# Mutating a minibinder against a ribosomal protein/NADH dehydrogenase domain-containing protein

The starting design is a 70-residue minibinder that lays its first two helices against a ribosomal protein/NADH dehydrogenase domain-containing protein from Dikarya. Its C-terminal strand pairs with a target strand, while scattered acidic side chains meet the target's lysines and arginines.

Target sequence: MSSRPAAMFKNLPASRILKQIERLNLIAGTPENAFKFQPNVKSIELFLLKAPVQGPHIGLKRFWRQNLPTLQFHNPDVDFIMTRIKVEDKADLKKVPARVVISGEGESKVLNCLEKSQQQILNELVELTGATSIPIEEIPIISKPDSH

Starting binder sequence: EEVEEEILELFNYLESQVSKRKAINLFRVLAFEIAILIDDDEDYEYDEYDEYLISLLELFGRYGFRIIDV

Here is the predicted structure of the unmutated complex.
């Protein structure tokens, strides 16, 4: 039996498979950005500005673009809801909420994200919910196809 | 132009690397992320592969990932 380098996929070009594997590994994350919420967390609802993103809303935009997919992957039983708010007048940007609402068994918790960086938002969400980091051995690593 | 077969091959590869449950979940999250990017970023360039991947979200279920525009 012989193996084929990078071309083991007869219908998928090698460049596309490598791109998708990179995306999948970013979703799987690292212990620094992959967390498991406590069982009492049932939903996480984001209230955020629909594009274009400016000033005080940039942190939450980056959070849902860069951090949320990893959280979704490791928390398949949690309901993630994104409520996007459109603004026609840029002067009203500060009036648009940027918040995360955590709900479940017990009192709902609210995290104000306005004017915070994505790292601040992640850190505060983890602290507020008591989420635990995913150990490195529990984070899947998708290997590139064998080239030799 | 057999995009469906390309995606099946990727999924089968994922199953060889991780459990079936994790492979399904990774795939759903990837497709959902791309769907949001296409909708949210007017300058985001996507191709037939991305479009087909997103179309599968209706088959694999979207529960737990919802978007509400107001």
């Amino acid at each position: 039996m012989s193996s084929r380098p990078a071309a083991m996929f007869k219908n998928l070009p090698a460049s596309r498979i490598l791109k998708q594997i990179e995306r999948l590994n970013l979703i799987a994350g690292t212990p620094e950005n992959a967390f498991k919420f406590q069982p009492n967390v049932k939903s996480i609802e984001l209230f955020l500005l629909k594009a274009p993103v400016q000033g005080p809303h940039i942190g939450l935009k980056r959070f849902w673009r860069q951090n949320l997919p990893t959280l979704q992957f490791h928390n398949p039983d949690v309901d993630f809801i994104m409520t996007r708010i459109k603004v026609e007048d840029k002067a009203d940007l500060k009036k648009v909420p940027a918040r995360v609402v955590i709900s479940g068994e017990g009192e709902s918790k609210v995290l104000n994200c306005l004017e915070k960086s994505q790292q601040q938002i992640l850190n505060e969400l983890v602290e507020l919910t008591g989420a635990t980091s995913i150990p490195i051995e529990e984070i899947p690593i998708i290997s590139k196809p064998d080239s030799h | 132009e057999e995009v469906e077969e390309e995606i099946l091959e990727l999924f089968n590869y994922l199953e060889s690397q991780v459990s079936k449950r994790k492979a399904i979940n990774l795939f759903r999250v990837l497709a959902f992320e791309i769907a949001i990017l296409i909708d949210d970023d007017e300058d985001y360039e996507y191709d037939e592969y991305d479009e087909y991947l997103i179309s599968l979200l209706e088959l694999f279920g979207r529960y737990g990932f919802r978007i509400i525009d107001v």

All structures and binding outcomes described here are computed rather than measured. Each trial mutates the incumbent, the best design so far, and is compared with it.

## Trial 1: Y13V + I36E + D69E

Y13V + I36E + D69E leaves predicted binding about the same, so the starting design stays. Binder Y13 reaches target F9, I21, I142 and P145, among others, whereas the short valine touches only P145. Binder E36 trades packing against target W64 for a backbone hydrogen bond with R65, and binder E69 keeps only the salt bridge to target K50. The contacts do not explain this tolerance.

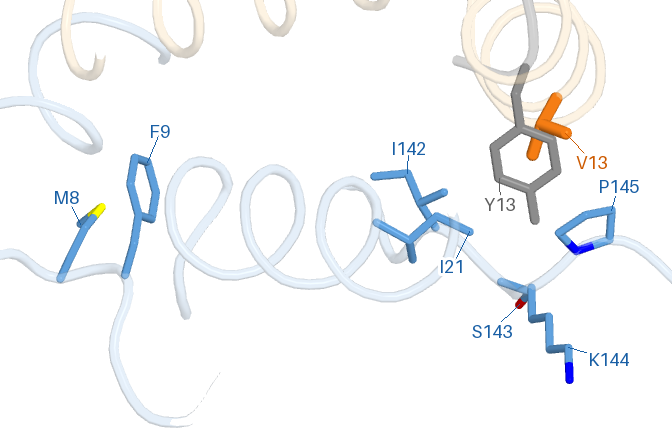
Y13V near target F9, I21 and P145, with the old side chain gray, the new one orange and target residues blue. Dashes in these pictures mark polar contacts in a single prediction; only those that persist from model to model count as bonds in the text.

## Trial 2: D40H + V70Q

D40H + V70Q is computed to be roughly neutral and is not kept. Histidine loses the salt bridge to target K61 but hydrogen-bonds to R84, possibly compensating. Glutamine gives up target I85 while preserving the strand pairing, which uses backbone atoms.

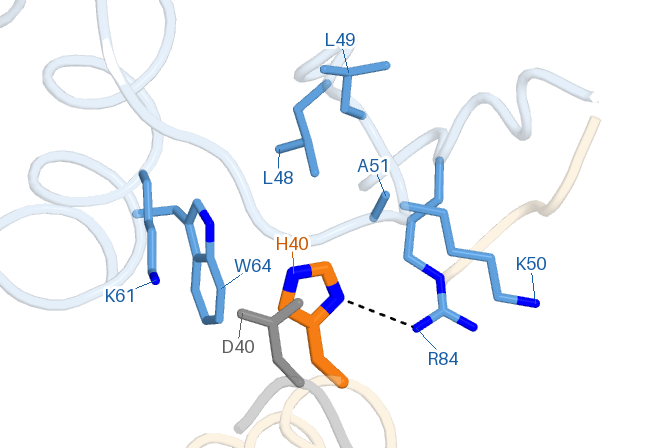
D40H among target K50, K61, W64 and R84.

## Trial 3: Y13W + I34Q

Predicted binding hardly moves with Y13W + I34Q, and the incumbent stands. Tryptophan retains tyrosine's contacts with target I21, S143 and P145. Binder Q34 lets go of target R23, which pairs with binder E33, perhaps an even exchange.

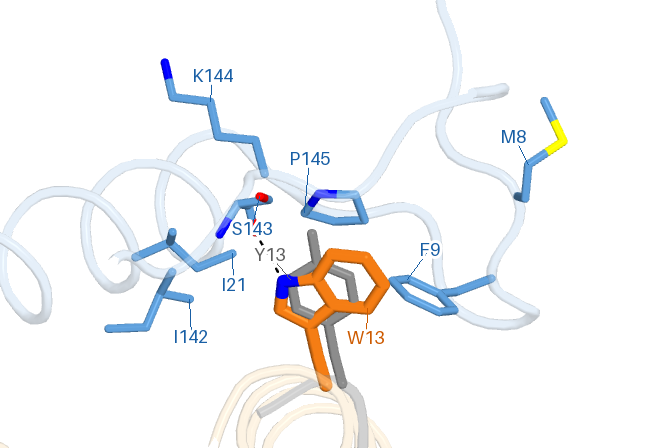
Y13W beside target I21, S143 and P145.

## Trial 4: L10M + D47F + R66M

L10M + D47F + R66M is predicted to impair binding and is dropped. Binder M10 finds hydrophobic partners in target F9 and I21, but the other mutations remove salt bridges to target R16 and D79. Those losses may outweigh the new packing.

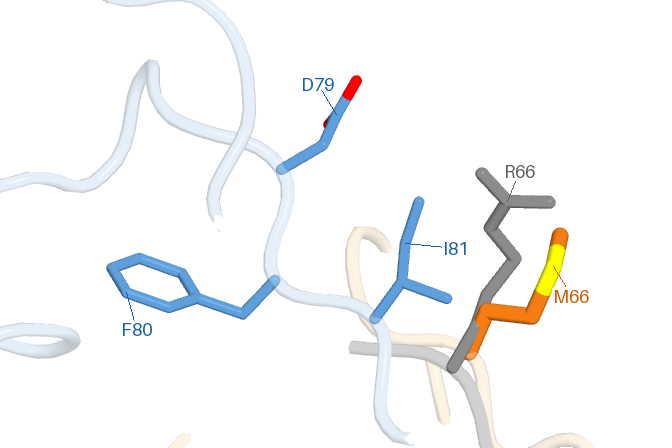
R66M alongside target D79, F80 and I81.

## Trial 5: Y13E + G64Y + F65N

Y13E + G64Y + F65N is computed to be strongly unfavorable, yielding no reliable model of the complex. Glutamate brings charge into binder Y13's largely hydrophobic surroundings, while the other mutations alter the entry to the strand beside target F80. Either disturbance could be responsible.

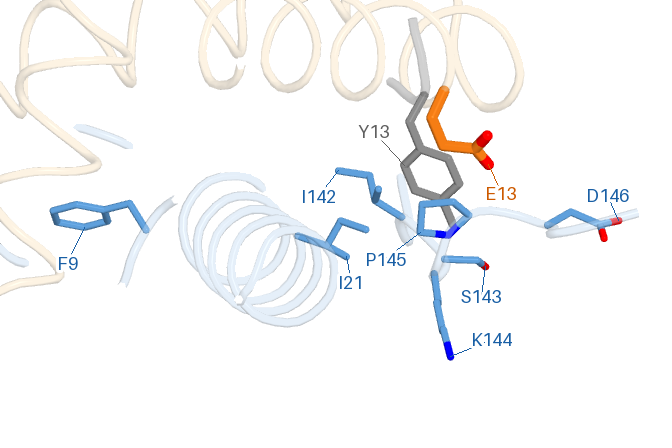
Y13E with target F9, I21, I142 and P145.

## Trial 6: L30V + I67G

The pair L30V + I67G is predicted to impair binding. Binder L30 spans target R23, L24 and I27, but valine reaches only R23. Glycine removes the side chain resting against target R84 and may loosen the strand. The binder shifts position, consistent with lost support.

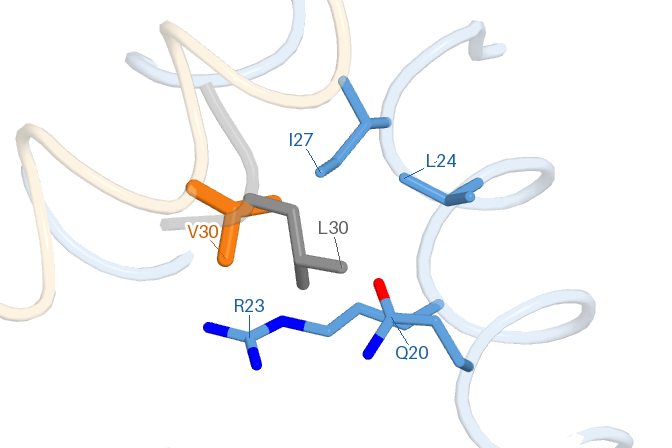
L30V facing target R23, L24 and I27.

## Trial 7: E6Q + L10F + L26P

E6Q + L10F + L26P is predicted to impair binding severely, and the binder cannot be placed with confidence. Proline may disrupt helix 2 where leucine meets target I27 and F73. The lost charge near target R16 and added bulk near I17 could also contribute.

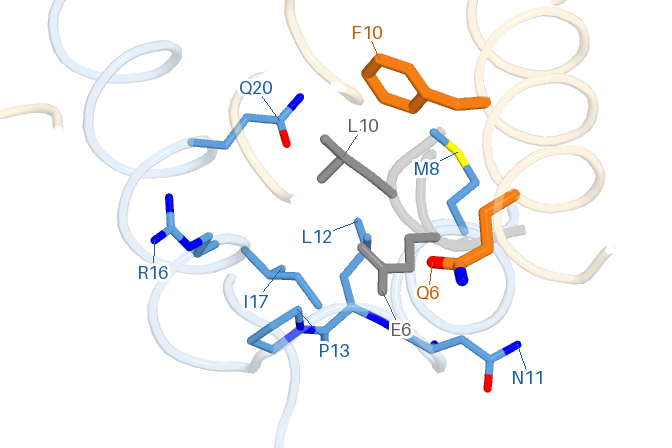
E6Q and L10F near target L12, R16, I17 and Q20.

## Trial 8: E6P + Y49G

E6P + Y49G makes little computed difference and is set aside. Proline loses the salt bridge to target R16, and glycine only grazes that arginine. Binder D50 pairs with it instead, suggesting that another acid can fill the role.

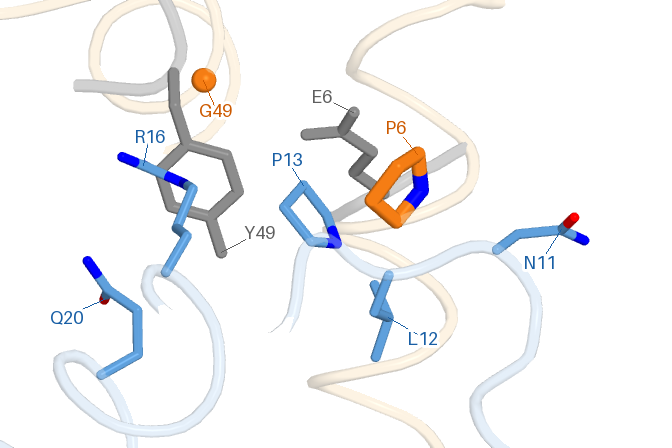
E6P and Y49G around target L12, R16 and Q20.

## Trial 9: N25W + L26M + V29M

Together, N25W + L26M + V29M are computed to be unfavorable. Binder W25 adds target P76, binder M26 reaches target P140 and I142, and binder M29 keeps valine's partners. Farther along, helix 2 loses contacts with target I27, R23 and R65, so the longer side chains may disturb its seating.

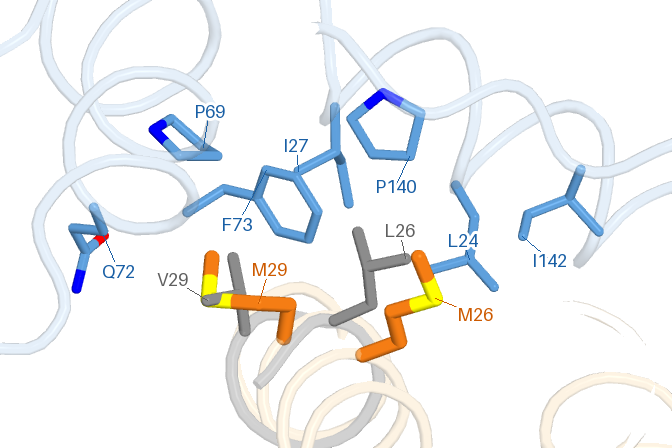
V29M and L26M among target I27, P69, F73 and I142.

## Trial 10: N25S + Y49F

With N25S + Y49F, predicted binding is essentially unchanged, and the starting design remains the incumbent. Serine loses a hydrogen bond to the backbone of target F73. Phenylalanine still lies against target R16 and Q20 and adds L12, suggesting that tyrosine's hydroxyl is dispensable.

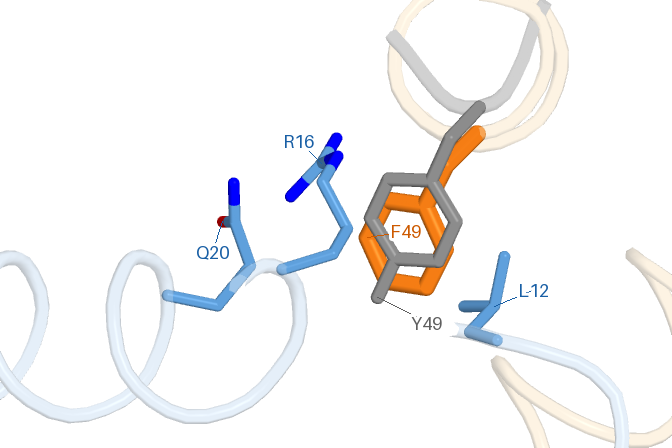
Y49F beside target L12, R16 and Q20.

## Trial 11: G64N + I68V

G64N + I68V is predicted to improve binding, and both mutations are carried forward. Asparagine keeps glycine's backbone pairing with target F80 and adds hydrogen bonds to the backbone of P76 and V78. Valine loses target I81 but maintains the strand pairing. Asparagine's amide, well suited to exposed backbone, is the likelier source of the gain, although neither mutation is tested alone.

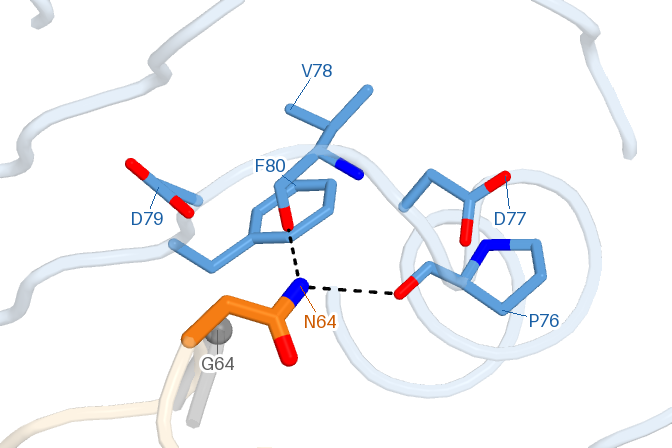
G64N next to target P76, V78, D79 and F80.

## Trial 12: N12R + V29S

Against the new incumbent, N12R + V29S is computed to be highly unfavorable. Binder position 12 has no stable target contact before or after. Binder V29 nestles among target I27, P69, Q72 and F73; serine hydrogen-bonds to Q72 but abandons P69 and F73, probably a poor exchange in this hydrophobic patch.

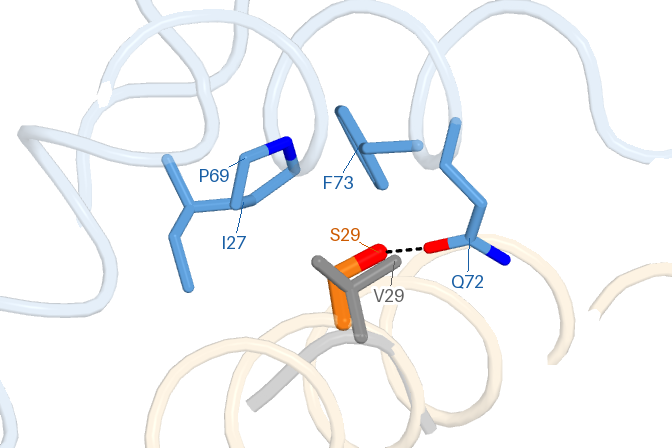
V29S amid target I27, P69, Q72 and F73.

## Trial 13: L30I + I67K

L30I + I67K is predicted to impair binding greatly. Binder I30 retains leucine's contacts with target L24 and I27. Lysine, however, replaces a hydrophobic neighbor of target R84 with a positive charge, making repulsion a plausible cause.

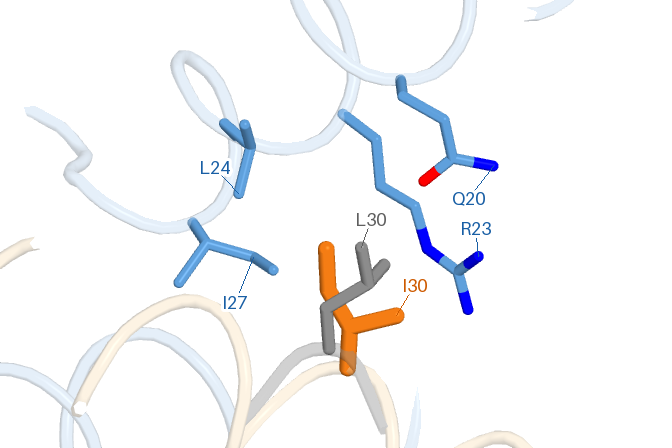
L30I opposite target R23, L24 and I27.

## Trial 14: V29I + D40Y

The combination V29I + D40Y is computed to be very unfavorable. Isoleucine keeps valine's partners, and tyrosine holds target W64 while adding K50. Crowding or the lost negative charge might matter, but the contacts do not explain so large a penalty.

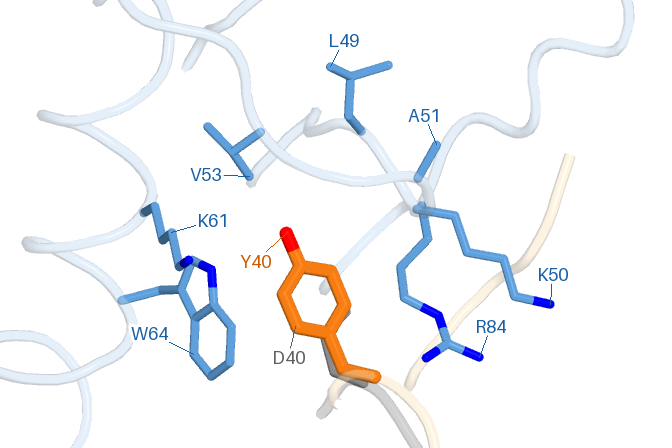
D40Y near target K50, K61, W64 and R84.

## Trial 15: I36S + L37S + Y49F

I36S + L37S + Y49F is computed to be favorable and gives the new incumbent. Binder S36 largely withdraws from target W64 and M82, while binder S37 replaces packing against target R65 with a hydrogen bond. Binder D40 gains salt bridges to target K61 and R84, so small polar residues may suit this basic region. Binder F49 keeps tyrosine's partners, and individual contributions remain unresolved.

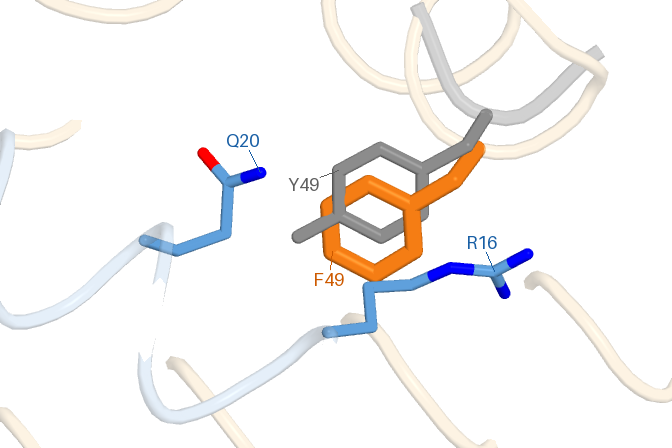
Y49F against target R16 and Q20.

## Trial 16: V29R + D39Y + R62F

V29R + D39Y + R62F is predicted to impair binding drastically, leaving no dependable bound structure. Arginine probably fits poorly in valine's niche by target F73. The aromatic substitutions also remove the charges that pair with target R84 and D77.

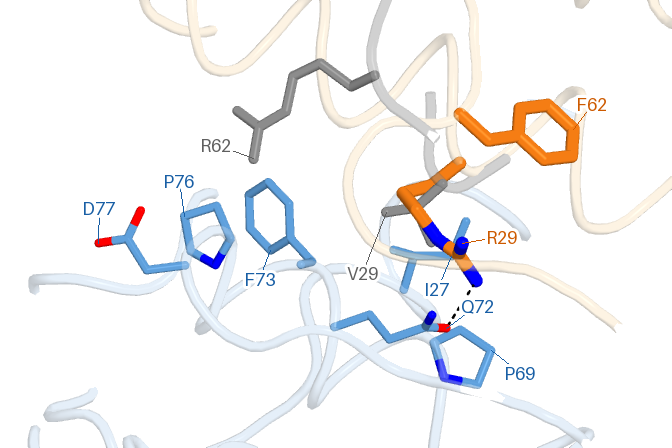
V29R and R62F with target I27, F73, P76 and D77.

## Trial 17: E5R + E6M + Q17E

E5R + E6M + Q17E is computed to be unfavorable. Binder position 5 remains peripheral, and binder E17 preserves glutamine's hydrogen bonds to target S143. Methionine touches target N11 and L12 but forfeits the salt bridge to R16, a possible source of the penalty.

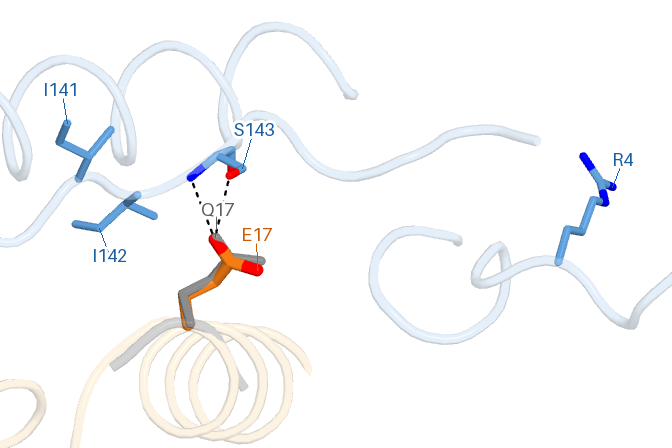
Q17E beside target I142 and S143.

## Trial 18: Y13D + D40F + R66K

Introducing Y13D + D40F + R66K is predicted to impair binding. Aspartate loses tyrosine's packing with target I21, I142 and P145. Phenylalanine adds contacts, including target L48 and M82, but sacrifices salt bridges to K61 and R84, while lysine keeps the strand pairing. The added packing apparently cannot repay the losses.

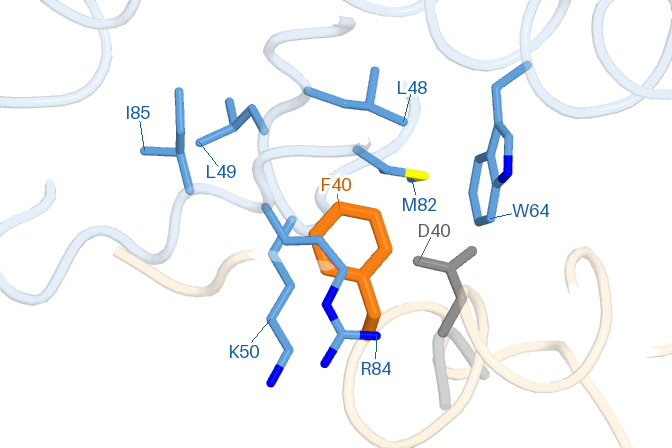
D40F among target L48, W64, M82 and R84.

## Trial 19: E6M + R66K

E6M + R66K is computed to be unfavorable, so the incumbent stays. Lysine reproduces arginine's contacts, whereas methionine rests against target R16 without pairing with its charge. That loss may be the cause: unlike in trial 8, no substitute salt bridge appears.

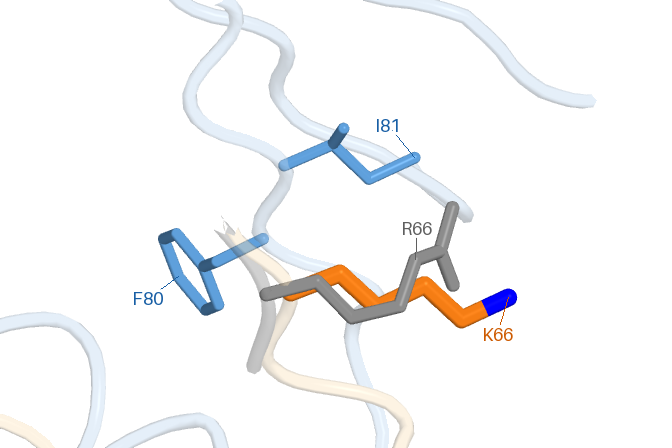
R66K alongside target F80 and I81.

## What this target wants from a binder

The best design comes from trial 15, carries I36S + L37S + Y49F + G64N + I68V, and is predicted to bind far better than the start.

Final binder sequence: EEVEEEILELFNYLESQVSKRKAINLFRVLAFEIASSIDDDEDYEYDEFDEYLISLLELFGRYNFRIVDV

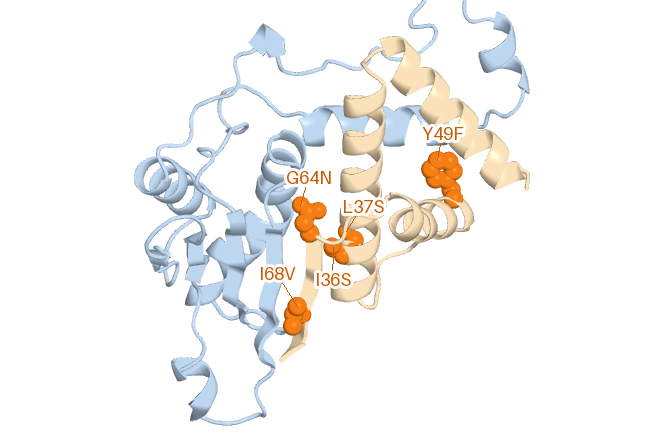
The final complex, with the target pale blue, the binder pale orange and side chains that differ from the start as orange spheres.

The predictions favor a hydrophobic center of binder L26, V29 and L30 against target L24, I27 and F73. Beside it, they favor backbone pairing along target F80 to K86, with binder N64 hydrogen-bonding at the entrance and a hydrophobic residue at binder position 67.

Around this center, the favored design offers acids at binder positions 6, 39 and 40 to target R16, K61 and R84, and small polar residues at binder positions 36 and 37 near target R65. Binder position 13 tolerates tyrosine, tryptophan or valine.

Because every trial combines mutations, advice on single positions remains an inference. The predictions argue against replacing binder V29, against acids at binder position 13, proline at 26 and glycine or lysine at 67, and against trading salt bridges for hydrophobic bulk.